Side-chain substitutions in a nanobody against a DUF4440 protein

The target is a DUF4440 domain-containing protein from Actinomycetota.

Target sequence: MTRSIEERLQALEDRLEIIELEATYARSFDERDGETWSSLFTADGVYQSRPVGDAPPLTFVQGRSALQAFCTDAAFAGIHFLHLPQLAFDGDRATARIHLEFHGDYAEDAGAPRLAMRGFYDVAYRRIEGSWLIAHRVTTAFDREQTTVLGYPTASALPAS

Starting nanobody, numbered sequentially along the chain: QVQLQESGGGLVQPGGSLRLSCAASGFDFSHHDMYWVRQAPEKGLEWVSTIDGHLGEIYYKDSVKGRFTVSRDNAKNTLYLQMNSLKPEDAAQYYCATAINKGGKKIKYRGQGTQVTVSS

Structure prediction before any mutation:
Amino acid sequence: MTRSIEERLQALEDRLEIIELEATYARSFDERDGETWSSLFTADGVYQSRPVGDAPPLTFVQGRSALQAFCTDAAFAGIHFLHLPQLAFDGDRATARIHLEFHGDYAEDAGAPRLAMRGFYDVAYRRIEGSWLIAHRVTTAFDREQTTVLGYPTASALPAS
Amino acid sequence: QVQLQESGGGLVQPGGSLRLSCAASGFDFSHHDMYWVRQAPEKGLEWVSTIDGHLGEIYYKDSVKGRFTVSRDNAKNTLYLQMNSLKPEDAAQYYCATAINKGGKKIKYRGQGTQVTVSS
Repeated sequence: MTRSIEERLQALEDRLEIIELEATYARSFDERDGETWSSLFTADGVYQSRPVGDAPPLTFVQGRSALQAFCTDAAFAGIHFLHLPQLAFDGDRATARIHLEFHGDYAEDAGAPRLAMRGFYDVAYRRIEGSWLIAHRVTTAFDREQTTVLGYPTASALPAS
Repeated sequence: QVQLQESGGGLVQPGGSLRLSCAASGFDFSHHDMYWVRQAPEKGLEWVSTIDGHLGEIYYKDSVKGRFTVSRDNAKNTLYLQMNSLKPEDAAQYYCATAINKGGKKIKYRGQGTQVTVSS
């Protein structure tokens, strides 16, 4: 039951590394830094939406080249708010659920509402050559119709006082 | 070169149905946000729905929820809008649209549109 000091330090370092990885994930995507964002994934890593029933996922991106383009080419003005991961470790593998909000602008010149999504990521990580990387990431929205009610205003979107 | 071409418009009676198609080319269709917007005579562009490529979600304007359904077929690079229970206020030129980030600039694309007419 008692872990060695070295085992305890490694466990803390592993947790902190993944926390930093998730901070980099949010920052690099919000900045459209596809090189950094895709480097957080394994070479064959997957980003996808949660499928509904037997339908294929609405979003499915696999591999660093596709992940890099996915991030770099994103045309929305948006921001991720990620909560701390609930981590579970099993050797060179780890999993987390990460709750999030995402706030984005889409077709604003056509009067589209500012959209907010509440949901979570289910993430699988692997330690490869001394680094933790994302192997698989699944995004799930909690309440699609209510996300627009929780949108964060920008300065331009705030009502005049 | 990005190209969007809508089809499937026509004349229907109130309560009728139409399915619009949007053929897309020149970009990675499966991973970009796609929009349906419409323009009625003497009105500006009105957002109808978004299929969000980032989070994998579909959003609708309140007045069309439950009547309109967006889908896409990535193998055919085609976006669809199934419109049921059509009302006179749905009559408009319908456009599919996307935006693509190129070098830090959002560049917007829209097709020529397809006309939907609802007449008694």

All structures and outcomes here are computed rather than measured, with binding effects predicted from modelled interfaces.

Q: The binder's H54, in CDR2, sits among target F29, F76 and F102, hydrogen bonding to H80 and, through its backbone, to Y47. Does H54L make the binder less effective?

A: Yes, it is predicted to be less effective, so histidine stays. The mutant cannot be placed reliably on the target. Leucine's inability to hydrogen bond with target H80 is a possible cause.

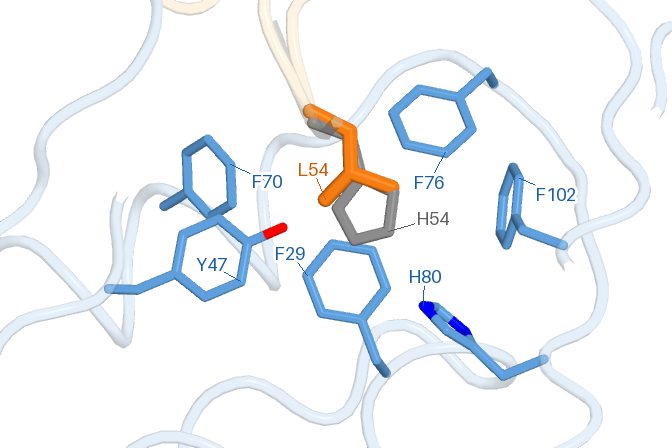
H54L beside target F29, Y47, F76, H80 and F102, with the old side chain gray, the new one orange and target residues blue. In every panel, a dashed line is a polar contact in that particular model; the text follows the consensus of the predictions, so the two can differ.

Q: In CDR1, the binder's Y35 rests against target loop residues Y106 and A107. Would you expect Y35W to help the binder engage the target?

A: Yes, it is predicted to help, and it is carried forward. Tryptophan keeps those neighbours and reaches target A75, whose backbone now hydrogen bonds to binder D33. Binder H31 also gains contacts, while CDR3 loses some. The broader ring may help by bridging target loops at this stage, though the benefit could also lie in the surrounding adjustments.

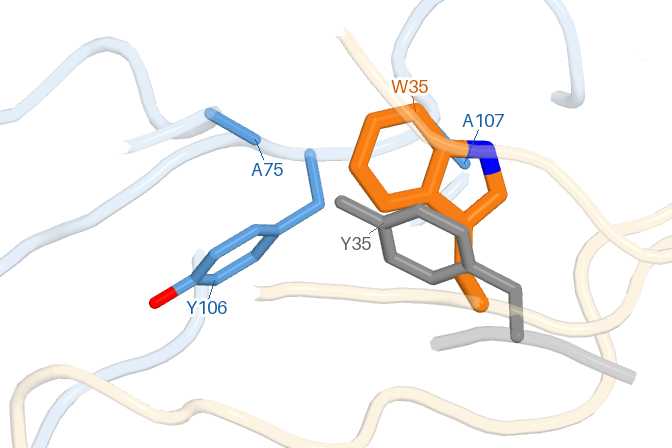
Y35W with target A75, Y106 and A107.

Q: The binder's E57, in CDR2, touches target A141 and forms a salt bridge with R144. How does E57D rate: helps, hurts, or neutral?

A: It hurts predicted binding and is dropped. Aspartate preserves the salt bridge but loses target A141, and binder W35 parts from target A75. Since the charge is unchanged, glutamate's extra reach probably matters.

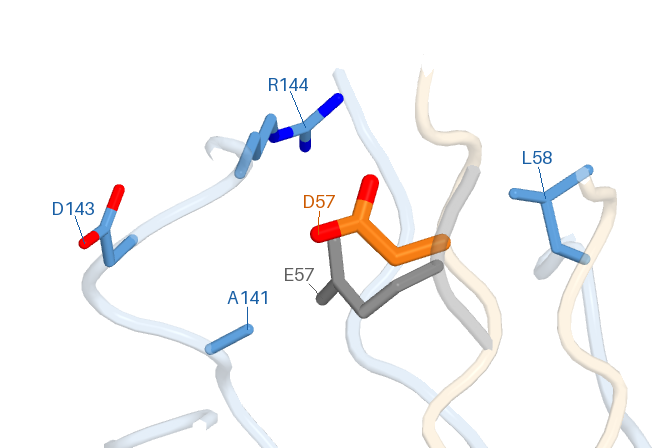
E57D with target L58, A141, D143 and R144.

Q: With W35 in place, binder H54 still lies among the target's phenylalanines and hydrogen bonds to H80. If H54L were the only difference from the best design so far, would binding remain the same?

A: No, it is predicted to decrease. Leucine fits against target F29, Y47, F70, F76 and F102 and keeps the backbone bond to Y47. However, the bond to H80 disappears, as does that between binder D52 and target Y106. Nonpolar contact apparently fails to repay those losses.

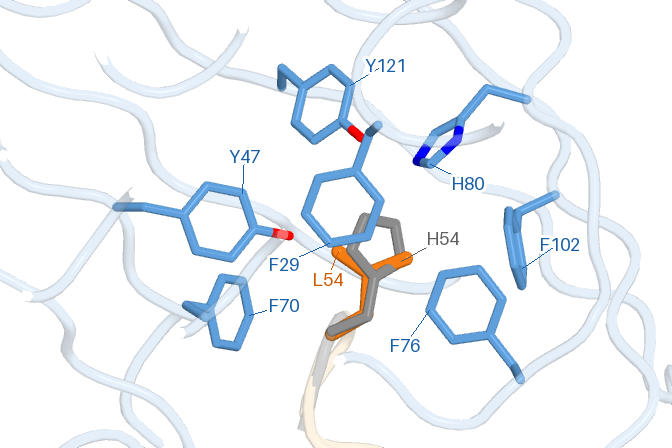
H54L with target F29, Y47, F70, F76, H80 and F102.

Q: H54D puts a carboxylate in place of the same binder histidine, beside target H80 and the phenylalanines. Does it render the binder less effective?

A: Yes, far less effective in the prediction. No dependable bound arrangement emerges, so there are no new contacts to interpret. A plausible reason is the cost of stripping water from a negative charge to bury it among aromatic rings.

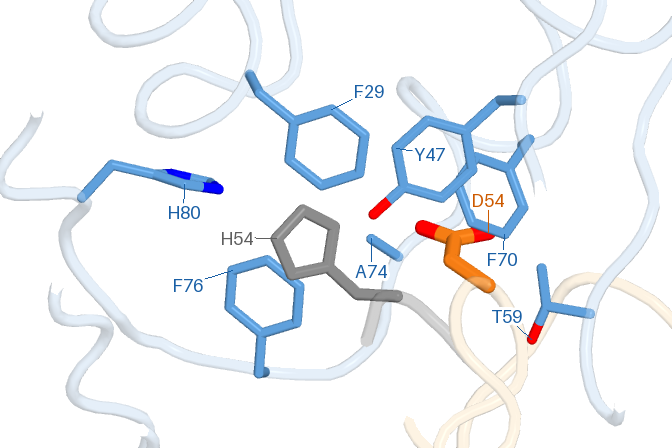
H54D laid onto the earlier design's pose, with target F29, Y47, F70, F76 and H80.

Q: H54I instead swaps that binder ring, with its aromatic neighbours and its bond to target H80, for a branched hydrocarbon. Would you expect this to help engagement?

A: No, it is expected to hinder engagement greatly, and H54 is retained. The modelled placement is again uncertain. Like leucine, isoleucine cannot supply the side-chain hydrogen bond, and its branch next to the backbone may also fit this site poorly.

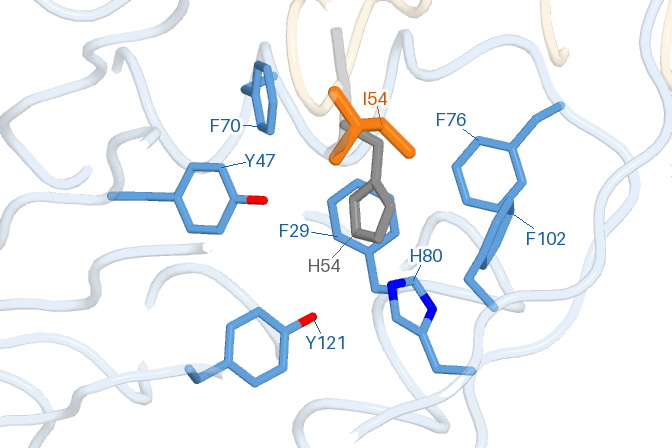
H54I with target F29, Y47, F76, H80 and F102.

Q: Next along CDR2, the binder's L55 contacts F102 and M117 on the target's strands. Does L55F help, hurt, or make no difference?

A: It helps predicted binding and joins W35 in the best design so far. Phenylalanine retains those partners and extends to target L100, Y121 and T139. Elsewhere, binder N101 gains a backbone hydrogen bond with target D73, while binder H31 and D33 give up bonds. The larger, flat side chain probably covers this mostly hydrophobic surface more fully.

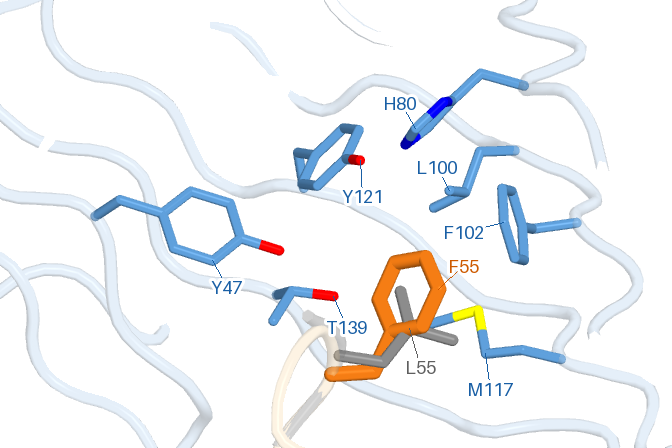
L55F with target L100, F102, M117, Y121 and T139.

Q: The binder's G53, also in CDR2, makes only a backbone hydrogen bond to target T59. If G53V were the sole change to the best design so far, would binding stay the same?

A: No, predicted binding increases greatly, and the substitution is kept. Valine preserves the backbone bond and meets F70 on a target helix. Binder W35 and V37 also pick up target E108, although some other contacts lapse, including binder F55 with target T139. Valine likely fills space that glycine leaves empty, and it may also steady the loop.

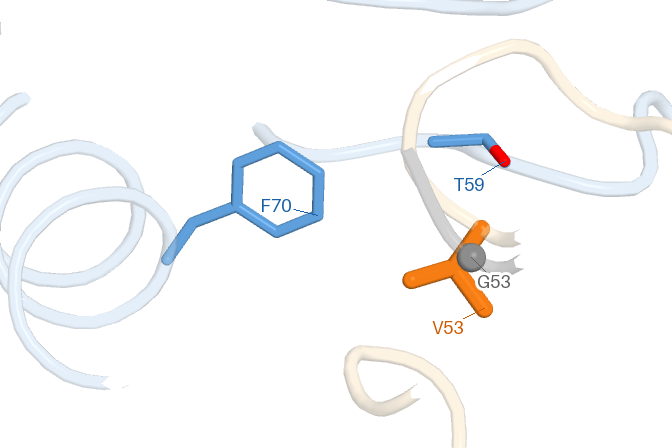
G53V with target T59 and F70.

Q: Binder W35 now lies against target Y106, A107 and E108. Does W35M make the binder less effective?

A: No, it is computed to be about equally effective, and tryptophan stays. Methionine touches only target A107, and binder V37 loses its contact with target E108. With V53 and F55 present, the binder may depend little on a large ring here.

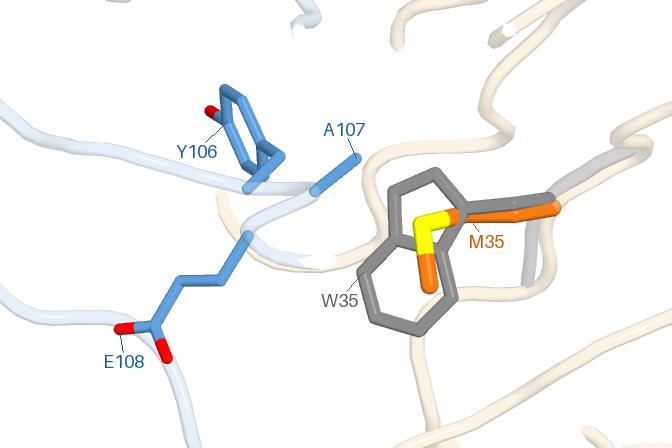
W35M with target Y106, A107 and E108.

Q: The binder's G56, in CDR2, only grazes target S49, L58, T59 and R144. Would you expect G56Y to improve engagement?

A: No, predicted engagement is far poorer, so glycine remains. Tyrosine lies against target S49 and L58, while binder V37 and K106 lose touch with target E108 and A107, respectively. These changes hardly explain so large a drop. The loop may need glycine's backbone freedom, or there may be too little room for a ring.

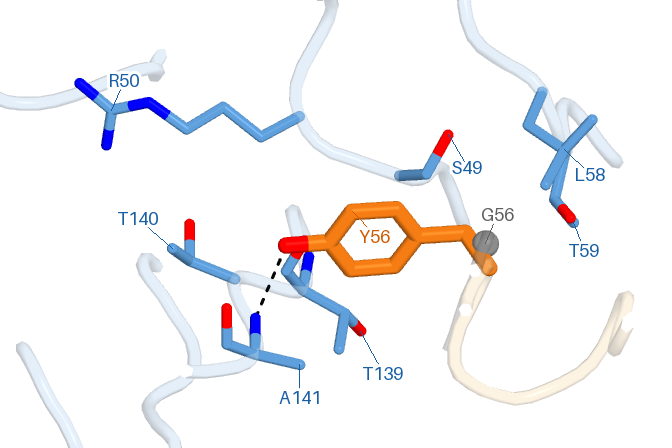
G56Y with target S49, L58, T59 and A141.

Q: In CDR1, the binder's D33 leans on target Y106. Is D33S helpful, harmful, or neutral?

A: It is about neutral in the prediction and is not adopted. Serine still touches target Y106, though binder T50 loses that contact and binder R72 no longer rests against target L58. The negative charge at position 33 seems dispensable.

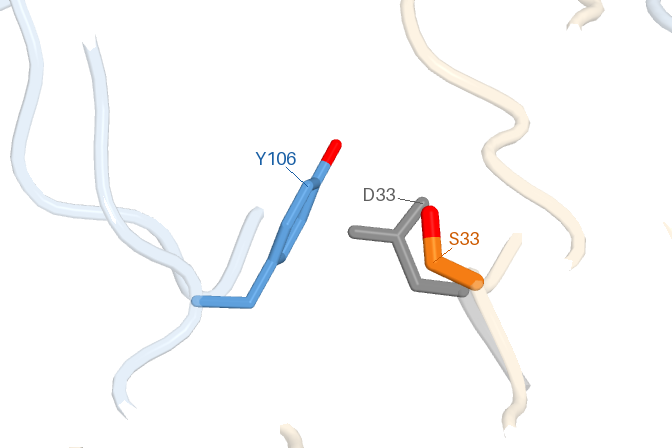
D33S with target Y106.

Q: Flanked by V53 and F55, binder H54 touches target F29, F70, A74 and F76 and bonds through its backbone to Y47. If H54L were the only difference from this design, would binding remain the same?

A: Yes, predicted binding is about the same, and histidine stays. Leucine keeps the backbone bond and contacts target F29, F70 and F102. In this background histidine no longer hydrogen bonds to target H80, which may be why a previously harmful substitution is now tolerated.

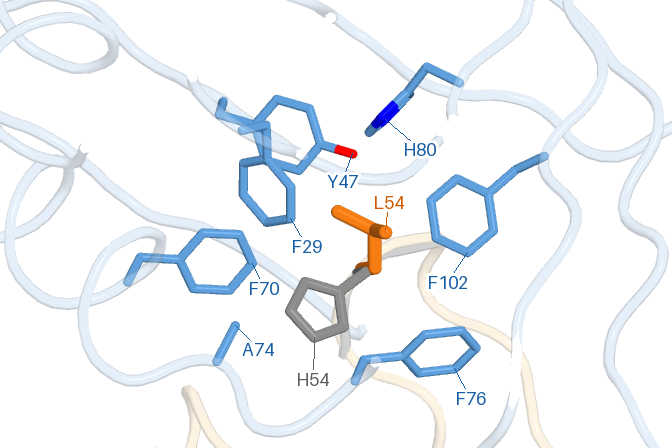
H54L with target F29, Y47, F70, A74, F76 and F102.

Q: W35S removes the binder ring that spans target Y106, A107 and E108, leaving a small polar group. Does it render the binder less effective?

A: No, the mutant is predicted to be roughly as effective, and the best design so far is unchanged. Serine touches only target E108. Binder W47 gains contact with target Y106, and binder K106 forms a salt bridge with target D109, which may offset the missing ring.

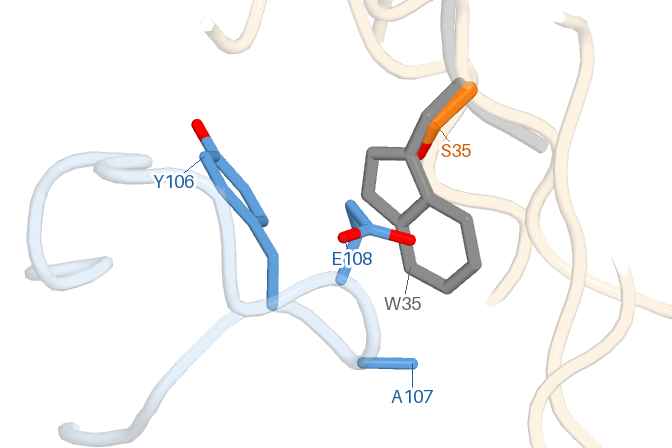
W35S with target Y106, A107 and E108.

Q: W35H offers a smaller ring to the same target stretch, Y106 to E108, in place of the binder's tryptophan. Would you expect it to help?

A: No, modelled engagement seems unaffected, and W35 is kept. Histidine holds on to target Y106 and E108 but not A107. Together with methionine and serine, this suggests that the position now accepts a wide range of sizes and polarities.

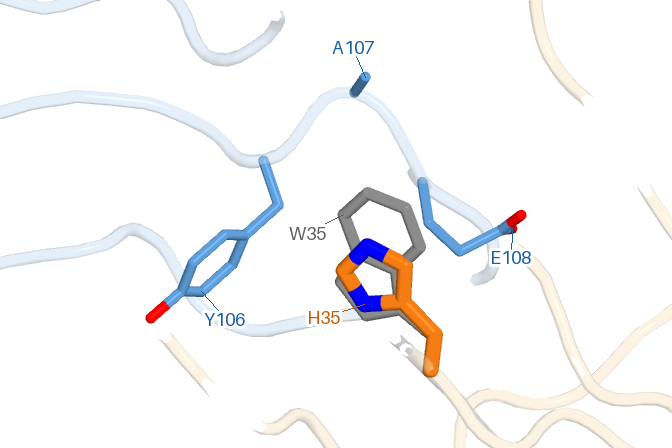
W35H with target Y106, A107 and E108.

Q: The binder's V53 contacts target F70 and makes a backbone hydrogen bond to T59. How does V53I rate: helps, hurts, or neutral?

A: It is roughly neutral for predicted binding, so valine stays. Isoleucine preserves these interactions and adds packing against target L58 and T59. Valine apparently already provides what a branched nonpolar side chain can offer here.

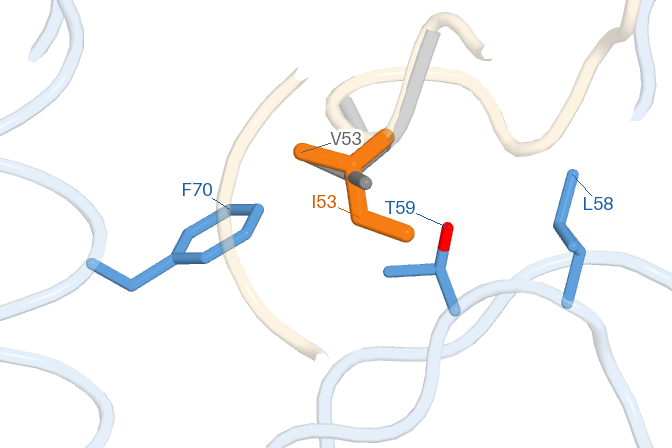
V53I with target L58, T59 and F70.

The best design overall is Y35W/G53V/L55F. It is predicted to bind far better than the starting nanobody, and its interface is modelled with confidence.

Final sequence: QVQLQESGGGLVQPGGSLRLSCAASGFDFSHHDMWWVRQAPEKGLEWVSTIDVHFGEIYYKDSVKGRFTVSRDNAKNTLYLQMNSLKPEDAAQYYCATAINKGGKKIKYRGQGTQVTVSS

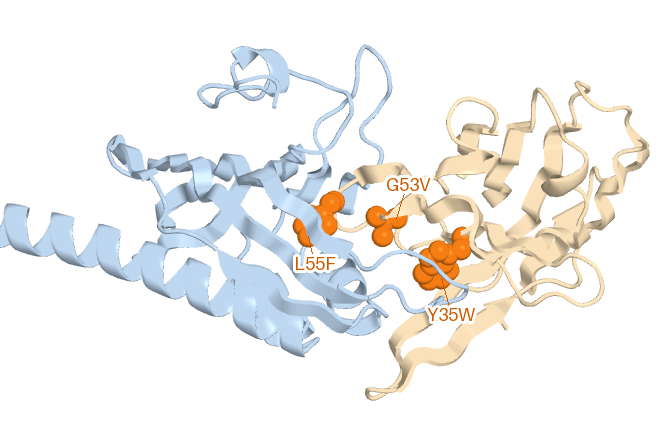
The whole final complex, with the target pale blue, the binder pale orange and the Y35W/G53V/L55F side chains as orange spheres.

Against this target, the predictions favor an interface centred on the binder's CDR2. Position 53 suits valine or isoleucine against target F70, position 55 suits phenylalanine over target L100, F102 and M117, and position 57 suits glutamate reaching target A141 and R144. Histidine is the most dependable choice at binder position 54, with leucine matching it only in the design carrying V53 and F55.

Around that core, tryptophan at binder position 35 is favored over tyrosine, although methionine, serine and histidine do about as well once CDR2 is improved, and position 33 tolerates serine. Binder H31, W47, R72 and CDR3 add modelled contacts whose importance is untested. The predictions argue against aspartate or isoleucine at binder position 54, replacing G56 with bulky tyrosine, and shortening E57 to aspartate.